Reshaping a nanobody against CbiX

On the cobalamin biosynthesis protein CbiX from Gammaproteobacteria, this nanobody covers a largely hydrophobic loop, the acidic helix that follows it, and parts of a neighbouring strand and helices.

The target sequence is: MKQLLIVAHGSRRAASNDEVRVLAEKVAQHLQLPAEQVQVAFLELALPSIETALDECFNNGIHEVSVLPYFLSSGTHVVNDVPREIAAAQEKWPDKVITMLPHIGAADTMVSLISSTYR

The starting nanobody is: ELQLVESGGGLVQAGGSLTVSCAASGRTSRIIEMGWSRQAPGKERELVAVINNDGRTKYADTVKGRFTISRDNAKNTLYLQMNSLKPEDTAMYYCAAVLREPRSIVYWGQGTQVTVSG

Folding the sequences together gives this model.
């Protein structure tokens, strides 16, 4: 069983954090997956934390998690902070598979997405 | 359903201490993480302290060393001990809890007012 974990920075503005949660719901619906297979966690400022989200996943029989950093660019959070959280979780769960995906801003489809707004 | 009820707010002088509490009832066995947020007038909410089921804590830099979050699982009660209070700590303090079923859902309490004078 595999899970996608969308990781955002978190915001003091609650509506911003809710937008990420709604996106995860839409992604699950689009993929025709149960809602629990697309989850959200936050690096700071919002709940749940990355640690708690990964712990919960592995305590509930999931073996593999793909982590998608929901960042437009590869700043400090993408380069240092998210990988550090993943490494700590991997140490805690040595038999589980945690894969860090490229951050969303690096997706090939971003070119076509941005281009579509020109029209 | 989960219900969160804060209490213990009040008026305190700068440099003083205060503890706020949050009683959780209902589906408390499915809580995976809890925290305290605060909202000062005209400001956005700020998550100030978090505690997970393992007892691990995280704090916002603005309160680190002064505030302590703790949880009594037997009483389903979350605490925030606030020491060395400053006027800028004046805010409505909200309890938050995350339940996972089937997605993570965040529940909020109604808040308790903390006012720091001086």
């Amino acid at each position: 069983m595999k899970q996608l974990l969308i990781v955002a920075h978190g915001s003091r503005r609650a509506a911003s954090n809710d937008e990420v949660r709604v996106l995860a719901e839409k992604v699950a619906q689009h993929l025709q997956l149960p809602a629990e297979q697309v989850q959200v966690a936050f690096l700071e400022l919002a709940l749940p934390s990355i640690e708690t989200a990964l712990d919960e996943c592995f305590n509930n029989g999931i073996h593999e998690v793909s982590v998608l950093p929901y960042f437009l660019s590869s700043g400090t959070h993408v380069v240092n902070d998210v990988p550090r959280e993943i490494a700590a979780a991997q140490e805690k769960w040595p038999d589980k598979v945690i894969t860090m995906l490229p951050h969303i801003g690096a997706a090939d489809t971003m070119v076509s997405l941005i281009s579509s707004t020109y029209r | 359903e989960l219900q969160l009820v804060e209490s213990g707010g009040g008026l305190v002088q700068a440099g003083g201490s205060l503890t706020v509490s949050c009683a959780a009832s209902g589906r408390t066995s499915r809580i995976i993480e809890m925290g305290w947020s605060r909202q000062a007038p005209g400001k956005e909410r700020e998550l100030v302290a978090v505690i997970n089921n393992d007892g691990r804590t995280k704090y916002a830099d603005t309160v680190k060393g002064r505030f302590t979050i703790s949880r009594d699982n037997a009483k389903n009660t979350l605490y925030l001990q606030m020491n060395s209070l400053k006027p800028e700590d004046t805010a409505m303090y909200y309890c938050a809890a995350v339940l996972r079923e089937p997605r993570s859902i965040v529940y909020w309490g109604q808040g308790t007012q903390v006012t720091v004078s001086g």

Every structure and binding outcome here is a prediction, with no measurement behind it. Residues are numbered sequentially along each chain, not by an antibody scheme. Each step makes a few swaps in the incumbent, the best design so far, and swaps always refer to binder residues.

The first step is Thr28Ile/Arg56Ser. Thr28 in CDR1 has no lasting contact, while Arg56 in CDR2 forms a salt bridge with target Glu51 and lies near target Lys92. Once this variant is adopted, the binder is predicted to bind about as before, so the starting design stays. Ser56 hydrogen-bonds to target Glu51, Ile28 remains unengaged, and binder Glu44 gains a salt bridge to target Arg13. These bonds, and the removal of a positive charge near the lysine, may offset the lost bridge.

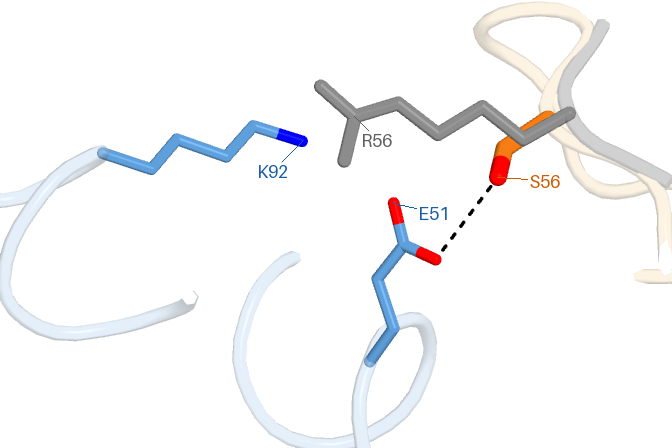
Arg56Ser is shown with target Glu51 and Lys92, the old side chain in gray, the new in orange and the target residues in blue. These views use one predicted model apiece and draw its polar contacts as dashes; the text counts only contacts that most of the models share.

Next comes Glu33Tyr/Arg100Lys/Arg103Thr. Glu33 in CDR1 hydrogen-bonds to target Ser49 and Thr52. In CDR3, Arg100 rests on target Glu56, and Arg103 on target Glu25 and Ala35. The binder bearing these swaps falls far short of the incumbent in the prediction and cannot be placed reliably. Loss of the glutamate's hydrogen bonds is a plausible cause, though the other swaps may contribute.

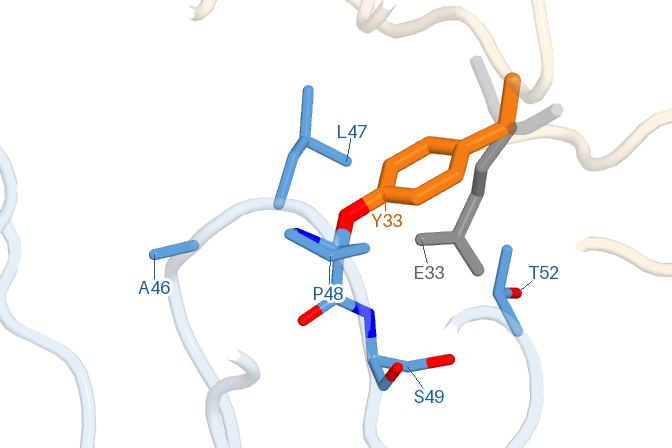
Glu33Tyr is shown with target Leu47, Ser49 and Thr52.

Arg103Ile/Ser104Ala changes adjacent CDR3 residues. Arg103 lies against target Glu25 and Ala35, while Ser104 touches target Pro48 and bonds through its backbone to target Gln39. Assuming the binder acquires both swaps, the complex is expected to be more stable, and this design becomes the incumbent. Ile103 packs against target Ala35 and Gln39, and Ala104 keeps the proline contact without the hydrogen bond. Nonpolar side chains may suit this patch, but neither swap can be credited alone.

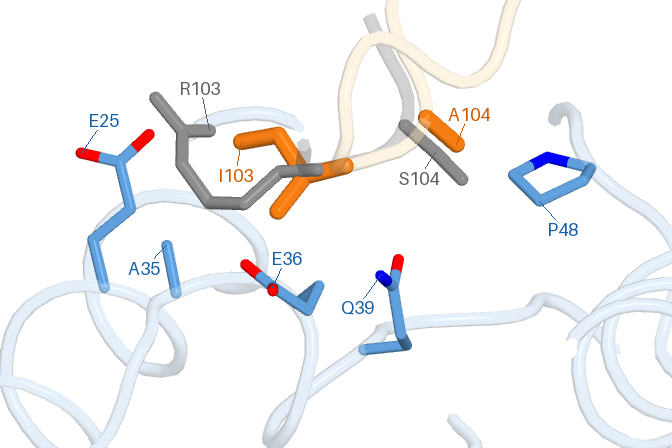
Arg103Ile/Ser104Ala is shown with target Glu25, Ala35, Gln39 and Pro48.

Asn52Lys/Val98Phe replaces a CDR2 asparagine that hydrogen-bonds to target Glu51 and a CDR3 valine that touches target Leu47. If the pair is applied, predicted binding drops steeply, and no dependable complex emerges. A lysine might seem suited to an acidic helix, but either larger side chain could crowd the interface.

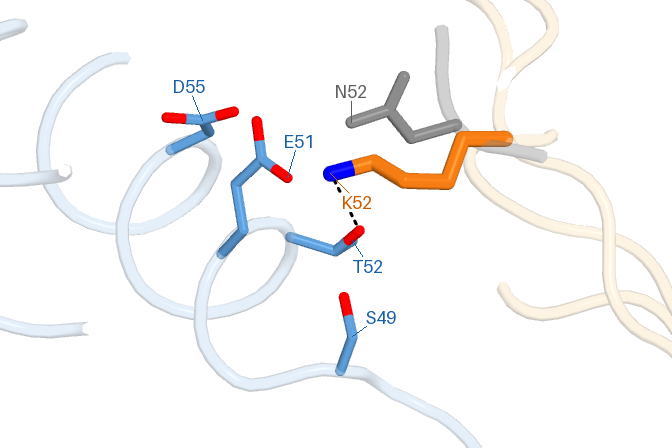
Asn52Lys is shown with target Glu51, Thr52 and Asp55.

In Glu33Asn/Val50Leu/Arg56His, the outgoing glutamate bonds to target Ser49 and Thr52, the valine touches target Leu47, and the arginine pairs with target Glu51. After these swaps, computed affinity is much lower and the binder's position is uncertain. Asparagine may be too short to replace the glutamate's bonds, although its effect cannot be separated from the others.

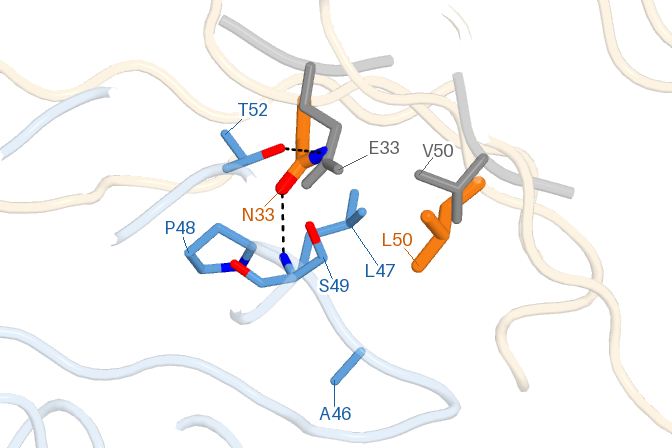
Glu33Asn/Val50Leu is shown with target Leu47, Ser49 and Thr52.

The next step is Asp54Arg/Pro102Arg. Asp54 in CDR2 pairs with target Lys92 but sits near the like charges of target Glu51 and Asp55. Pro102 in CDR3 rests on target Glu36, its backbone bonded to target Gln39. With this variant adopted, the binder is predicted to bind far more loosely. Arg102 gains a salt bridge and a backbone bond to target Glu36, but Arg54 faces the positive lysine, and binder Val106 leaves target Leu47. Repulsion and lost packing may outweigh the new bonds.

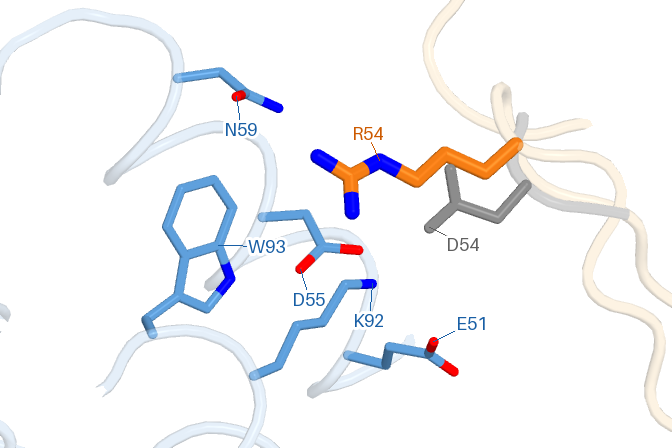
Asp54Arg is shown with target Glu51, Asp55 and Lys92.

Asp54His/Ala104Val changes the aspartate paired with target Lys92 and the alanine on target Pro48. The binder bearing them is computed to do far worse than the incumbent. With no trustworthy placement, there are no contacts to explain why.

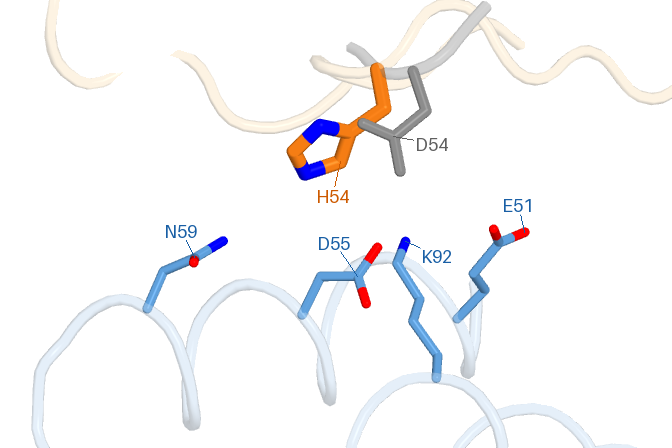
Asp54His is shown with target Glu51, Asp55 and Lys92.

Arg56Lys/Ile103Gly alters the arginine that packs and pairs with target Glu51 and the isoleucine on target Ala35 and Gln39. Should the binder acquire both, the modelled complex will be less stable. Lys56 keeps the salt bridge without the packing, Gly103 only grazes the target, and binder Pro102 loses its bond to target Gln39. Glycine removes a side chain and frees the backbone, which may loosen CDR3.

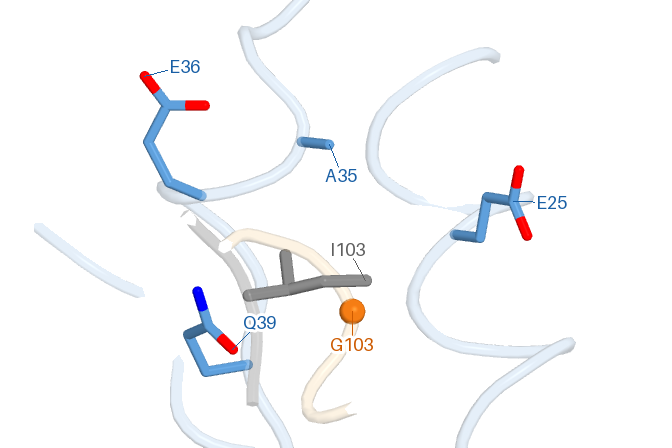
Ile103Gly is shown with target Ala35, Glu36 and Gln39.

Pro102Glu/Val106Leu replaces the proline at target Glu36 and Gln39 and a CDR3 valine on target Leu47. If these swaps are applied, binding is expected to go down. Leu106 keeps the valine's contact, but Glu102 finds no steady partner and the neighbouring contacts shift. A negative charge is probably unwelcome so near target Glu36.

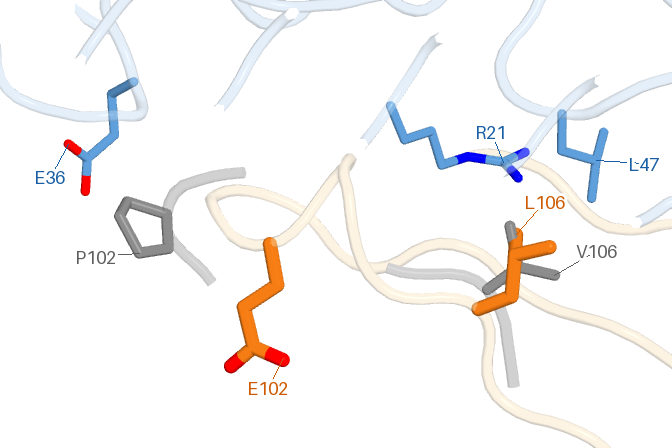
Pro102Glu/Val106Leu is shown with target Arg21, Glu36 and Leu47.

Arg56Ser/Ile103Leu returns to the arginine on target Glu51 and the isoleucine on target Ala35 and Gln39. After this step, predicted affinity is lower. Ser56 hydrogen-bonds to target Glu51, while Leu103 touches target Glu25 and Ala35 but not Gln39. Since the earlier pair containing Arg56Ser makes little difference, suspicion falls on leucine's different branching.

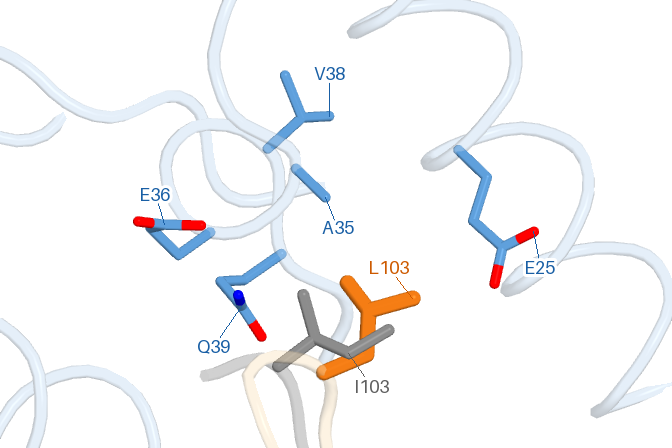
Ile103Leu is shown with target Glu25, Ala35 and Gln39.

Asn52Tyr/Val106Tyr puts aromatic rings in place of the asparagine bonded to target Glu51 and the valine against target Leu47. The binder bearing them underperforms the incumbent by a wide predicted margin, and the complex has no convincing arrangement. One or both rings may be too bulky.

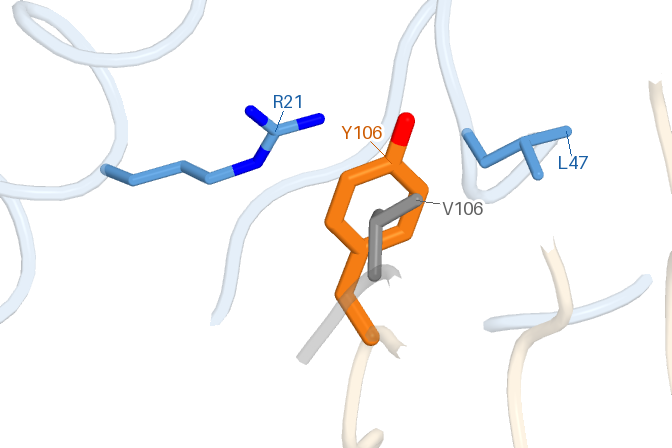
Val106Tyr is shown with target Arg21 and Leu47.

Next is Ile32Lys/Pro102Ala/Val106Ile. Ile32 in CDR1 lies across target Thr52 and Glu56, Pro102 on target Glu36, and Val106 on target Leu47. Assuming the binder acquires these swaps, the complex is predicted to be less stable. Lys32 forms a salt bridge with target Glu56 but leaves the threonine, Ala102 keeps only the backbone bond to target Gln39, and Ile106 holds the valine's contact. Binder Arg100 also loses a bond to the backbone of target Glu56. An exposed charge pair may not repay these losses.

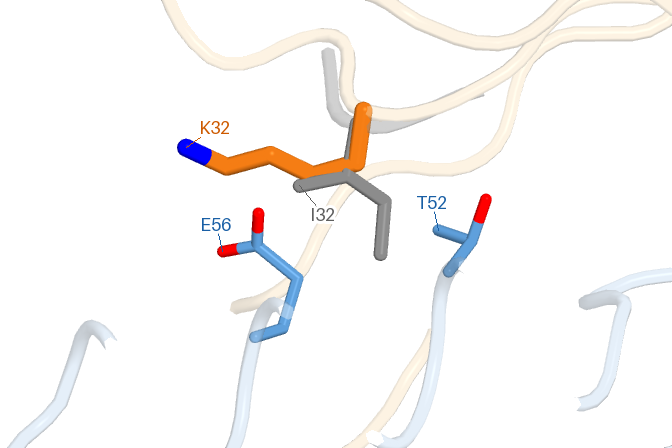
Ile32Lys is shown with target Thr52 and Glu56.

Gly35Glu/Val98Tyr/Pro102Lys changes a CDR1 glycine that just brushes target Leu47, the valine packed against that same leucine, and the proline on target Glu36. If all are applied, computed binding falls sharply, leaving no reliable structure to inspect. The binder may lack room for larger, more polar groups around the target's leucine.

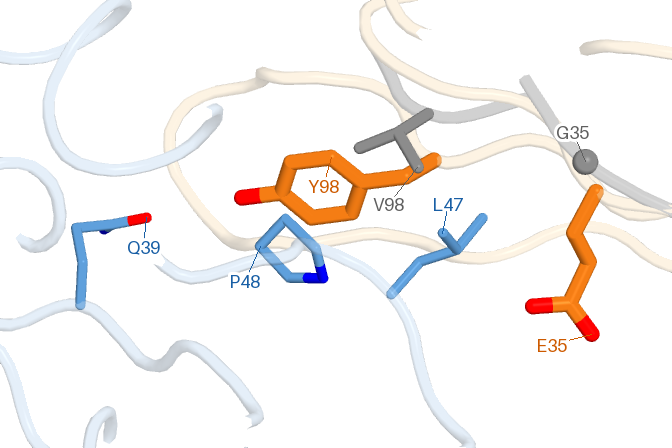
Gly35Glu/Val98Tyr is shown with target Gln39, Leu47 and Pro48.

In Asp54Ser/Lys58Arg/Arg100Asn, the outgoing aspartate pairs with target Lys92 amid acidic neighbours, the CDR2 lysine pairs with target Glu85, and the arginine bonds to the backbone of target Glu56. After these swaps, predicted affinity is higher, and all three join the incumbent. Ser54 makes only glancing contact, Arg58 bridges target Glu51 as well as Glu85, and Asn100 packs against and hydrogen-bonds to target Glu56. Less repulsion from the acidic helix and arginine's broader charged group could both help, but the contributions are not separated.

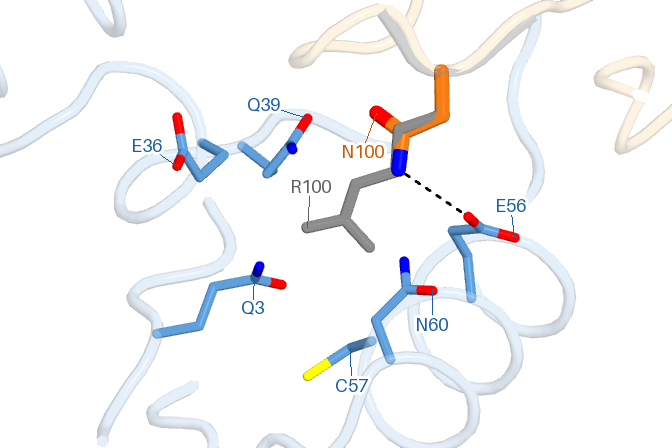
Arg100Asn is shown with target Glu56, Cys57 and Asn60.

Asn52Glu/Ile103Thr follows. In this incumbent, Asn52 lightly touches target Glu51, Thr52 and Asp55, and Ile103 lies against target Glu25, Ala35 and Gln39. Once the variant is adopted, the binder is expected to bind much more loosely, and its placement becomes doubtful. Glutamate would bring negative charge to an acidic surface and threonine would offer less nonpolar packing, so either could be responsible.

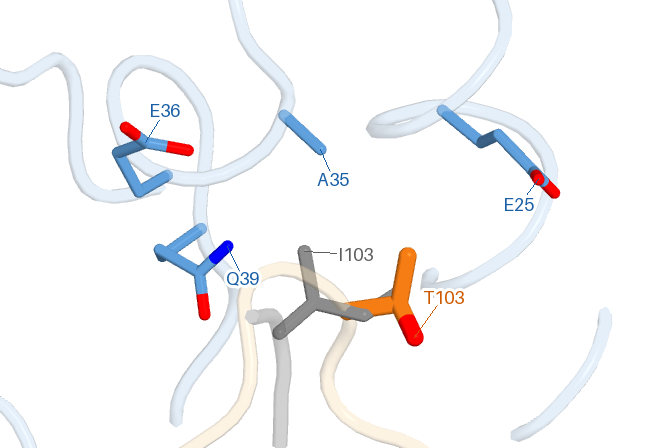
Ile103Thr is shown with target Glu25, Ala35 and Gln39.

Arg56Tyr/Pro102Leu replaces the arginine paired with target Glu51 and the proline on target Glu36. The binder bearing this pair trails the incumbent in predicted binding. Tyr56 leans on target Glu51 without a polar bond, and Leu102 keeps the backbone bond to target Gln39 but loses the proline's packing. These losses seem to outweigh new hydrogen bonds from binder Asn52 and Ser54 to target Thr52 and Lys92, respectively.

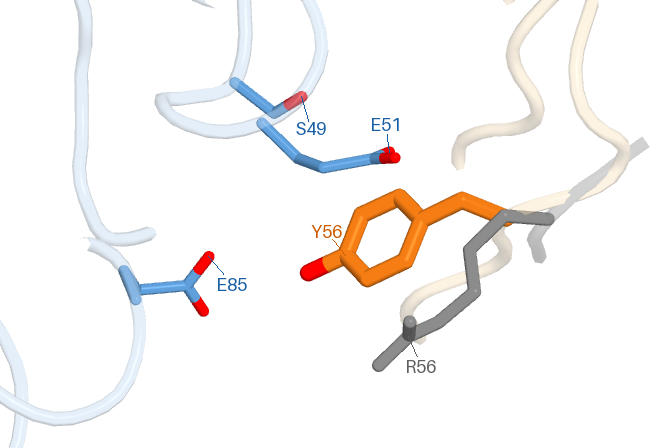
Arg56Tyr is shown with target Ser49, Glu51 and Glu85.

Arg56Ser/Ala104Trp changes the same arginine at target Glu51, along with the alanine that packs only against target Pro48. Assuming the binder acquires both, the modelled complex will be more stable, and the pair is carried forward. Ser56 hydrogen-bonds to target Glu51. Trp104 spreads over target Leu5, Gln39, Pro48, Ala53, Glu56 and Cys57, with a backbone bond to that glutamine, and binder Asn52 engages target Thr52. The indole appears to fill a hollow between the target's strands and helix. That is the likelier source of the gain, since earlier pairs containing Arg56Ser bring none, although the tryptophan is not tested alone.

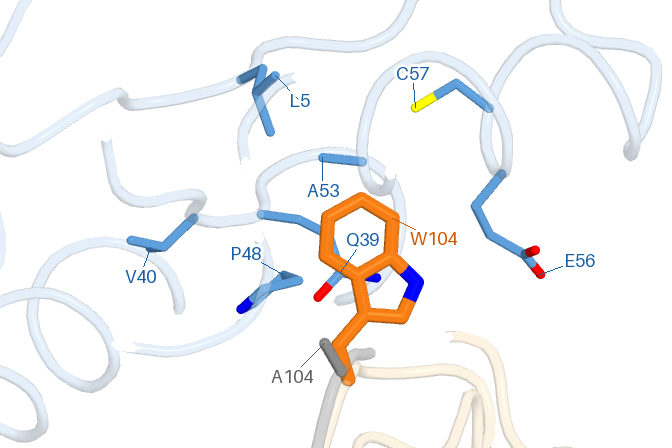
Ala104Trp is shown with target Leu5, Gln39, Pro48, Ala53, Glu56 and Cys57.

Ile32Lys/Val106Trp replaces the isoleucine on target Thr52 and Glu56 and a valine that now only skims target Arg21 and Leu47. If these swaps are applied, binding is predicted to fall a long way. Lys32 again pairs with target Glu56, and Trp106 packs against target Arg21, Ala46 and Leu47. However, binder positions 32 and 52 stop packing against target Thr52, binder Val98 leaves target Pro48, and binder Asn100 loses its hydrogen bond. The new contacts may come at the price of displacing their neighbours.

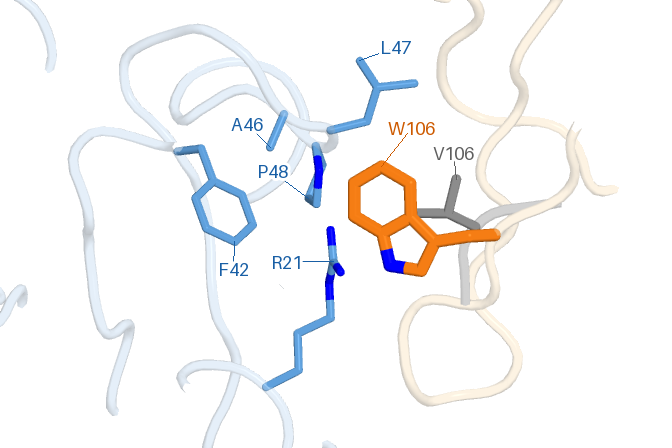
Val106Trp is shown with target Arg21, Ala46 and Leu47.

The best design overall carries Asp54Ser/Arg56Ser/Lys58Arg/Arg100Asn/Arg103Ile/Ser104Trp. It is predicted to bind far better than the starting nanobody, with a confidently modelled interface.

Its sequence is: ELQLVESGGGLVQAGGSLTVSCAASGRTSRIIEMGWSRQAPGKERELVAVINNSGSTRYADTVKGRFTISRDNAKNTLYLQMNSLKPEDTAMYYCAAVLNEPIWIVYWGQGTQVTVSG

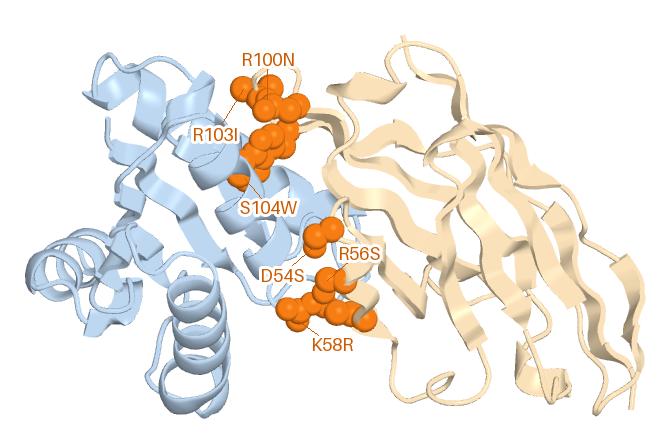
The whole final complex is shown with the target in pale blue, the binder in pale orange and the side chains that differ from the start as orange spheres.

Against this target, the predictions favor a snug seat for target Leu47, formed by the binder's own Leu47, Val50 and Val98, with binder Glu33 hydrogen-bonding to target Ser49 and Thr52. In CDR3 they favor a large aromatic at 104 between the target's strands and helix, isoleucine at 103 against target Ala35, and proline at 102 beside target Glu36 and Gln39. Along the acidic helix, they favor isoleucine at binder position 32, small neutral polar residues at 52, 54, 56 and 100, and an arginine at 58 that reaches target Glu51 and Glu85.

What to avoid is less certain, because the swaps come in groups. The predictions go against every design that replaces binder Glu33 or Pro102, puts a charged or bulky residue at 52, enlarges 98 or 106, or places lysine at 32 or arginine or histidine at 54. They favor adding a salt bridge or a large ring only where the surrounding packing and hydrogen bonds largely survive.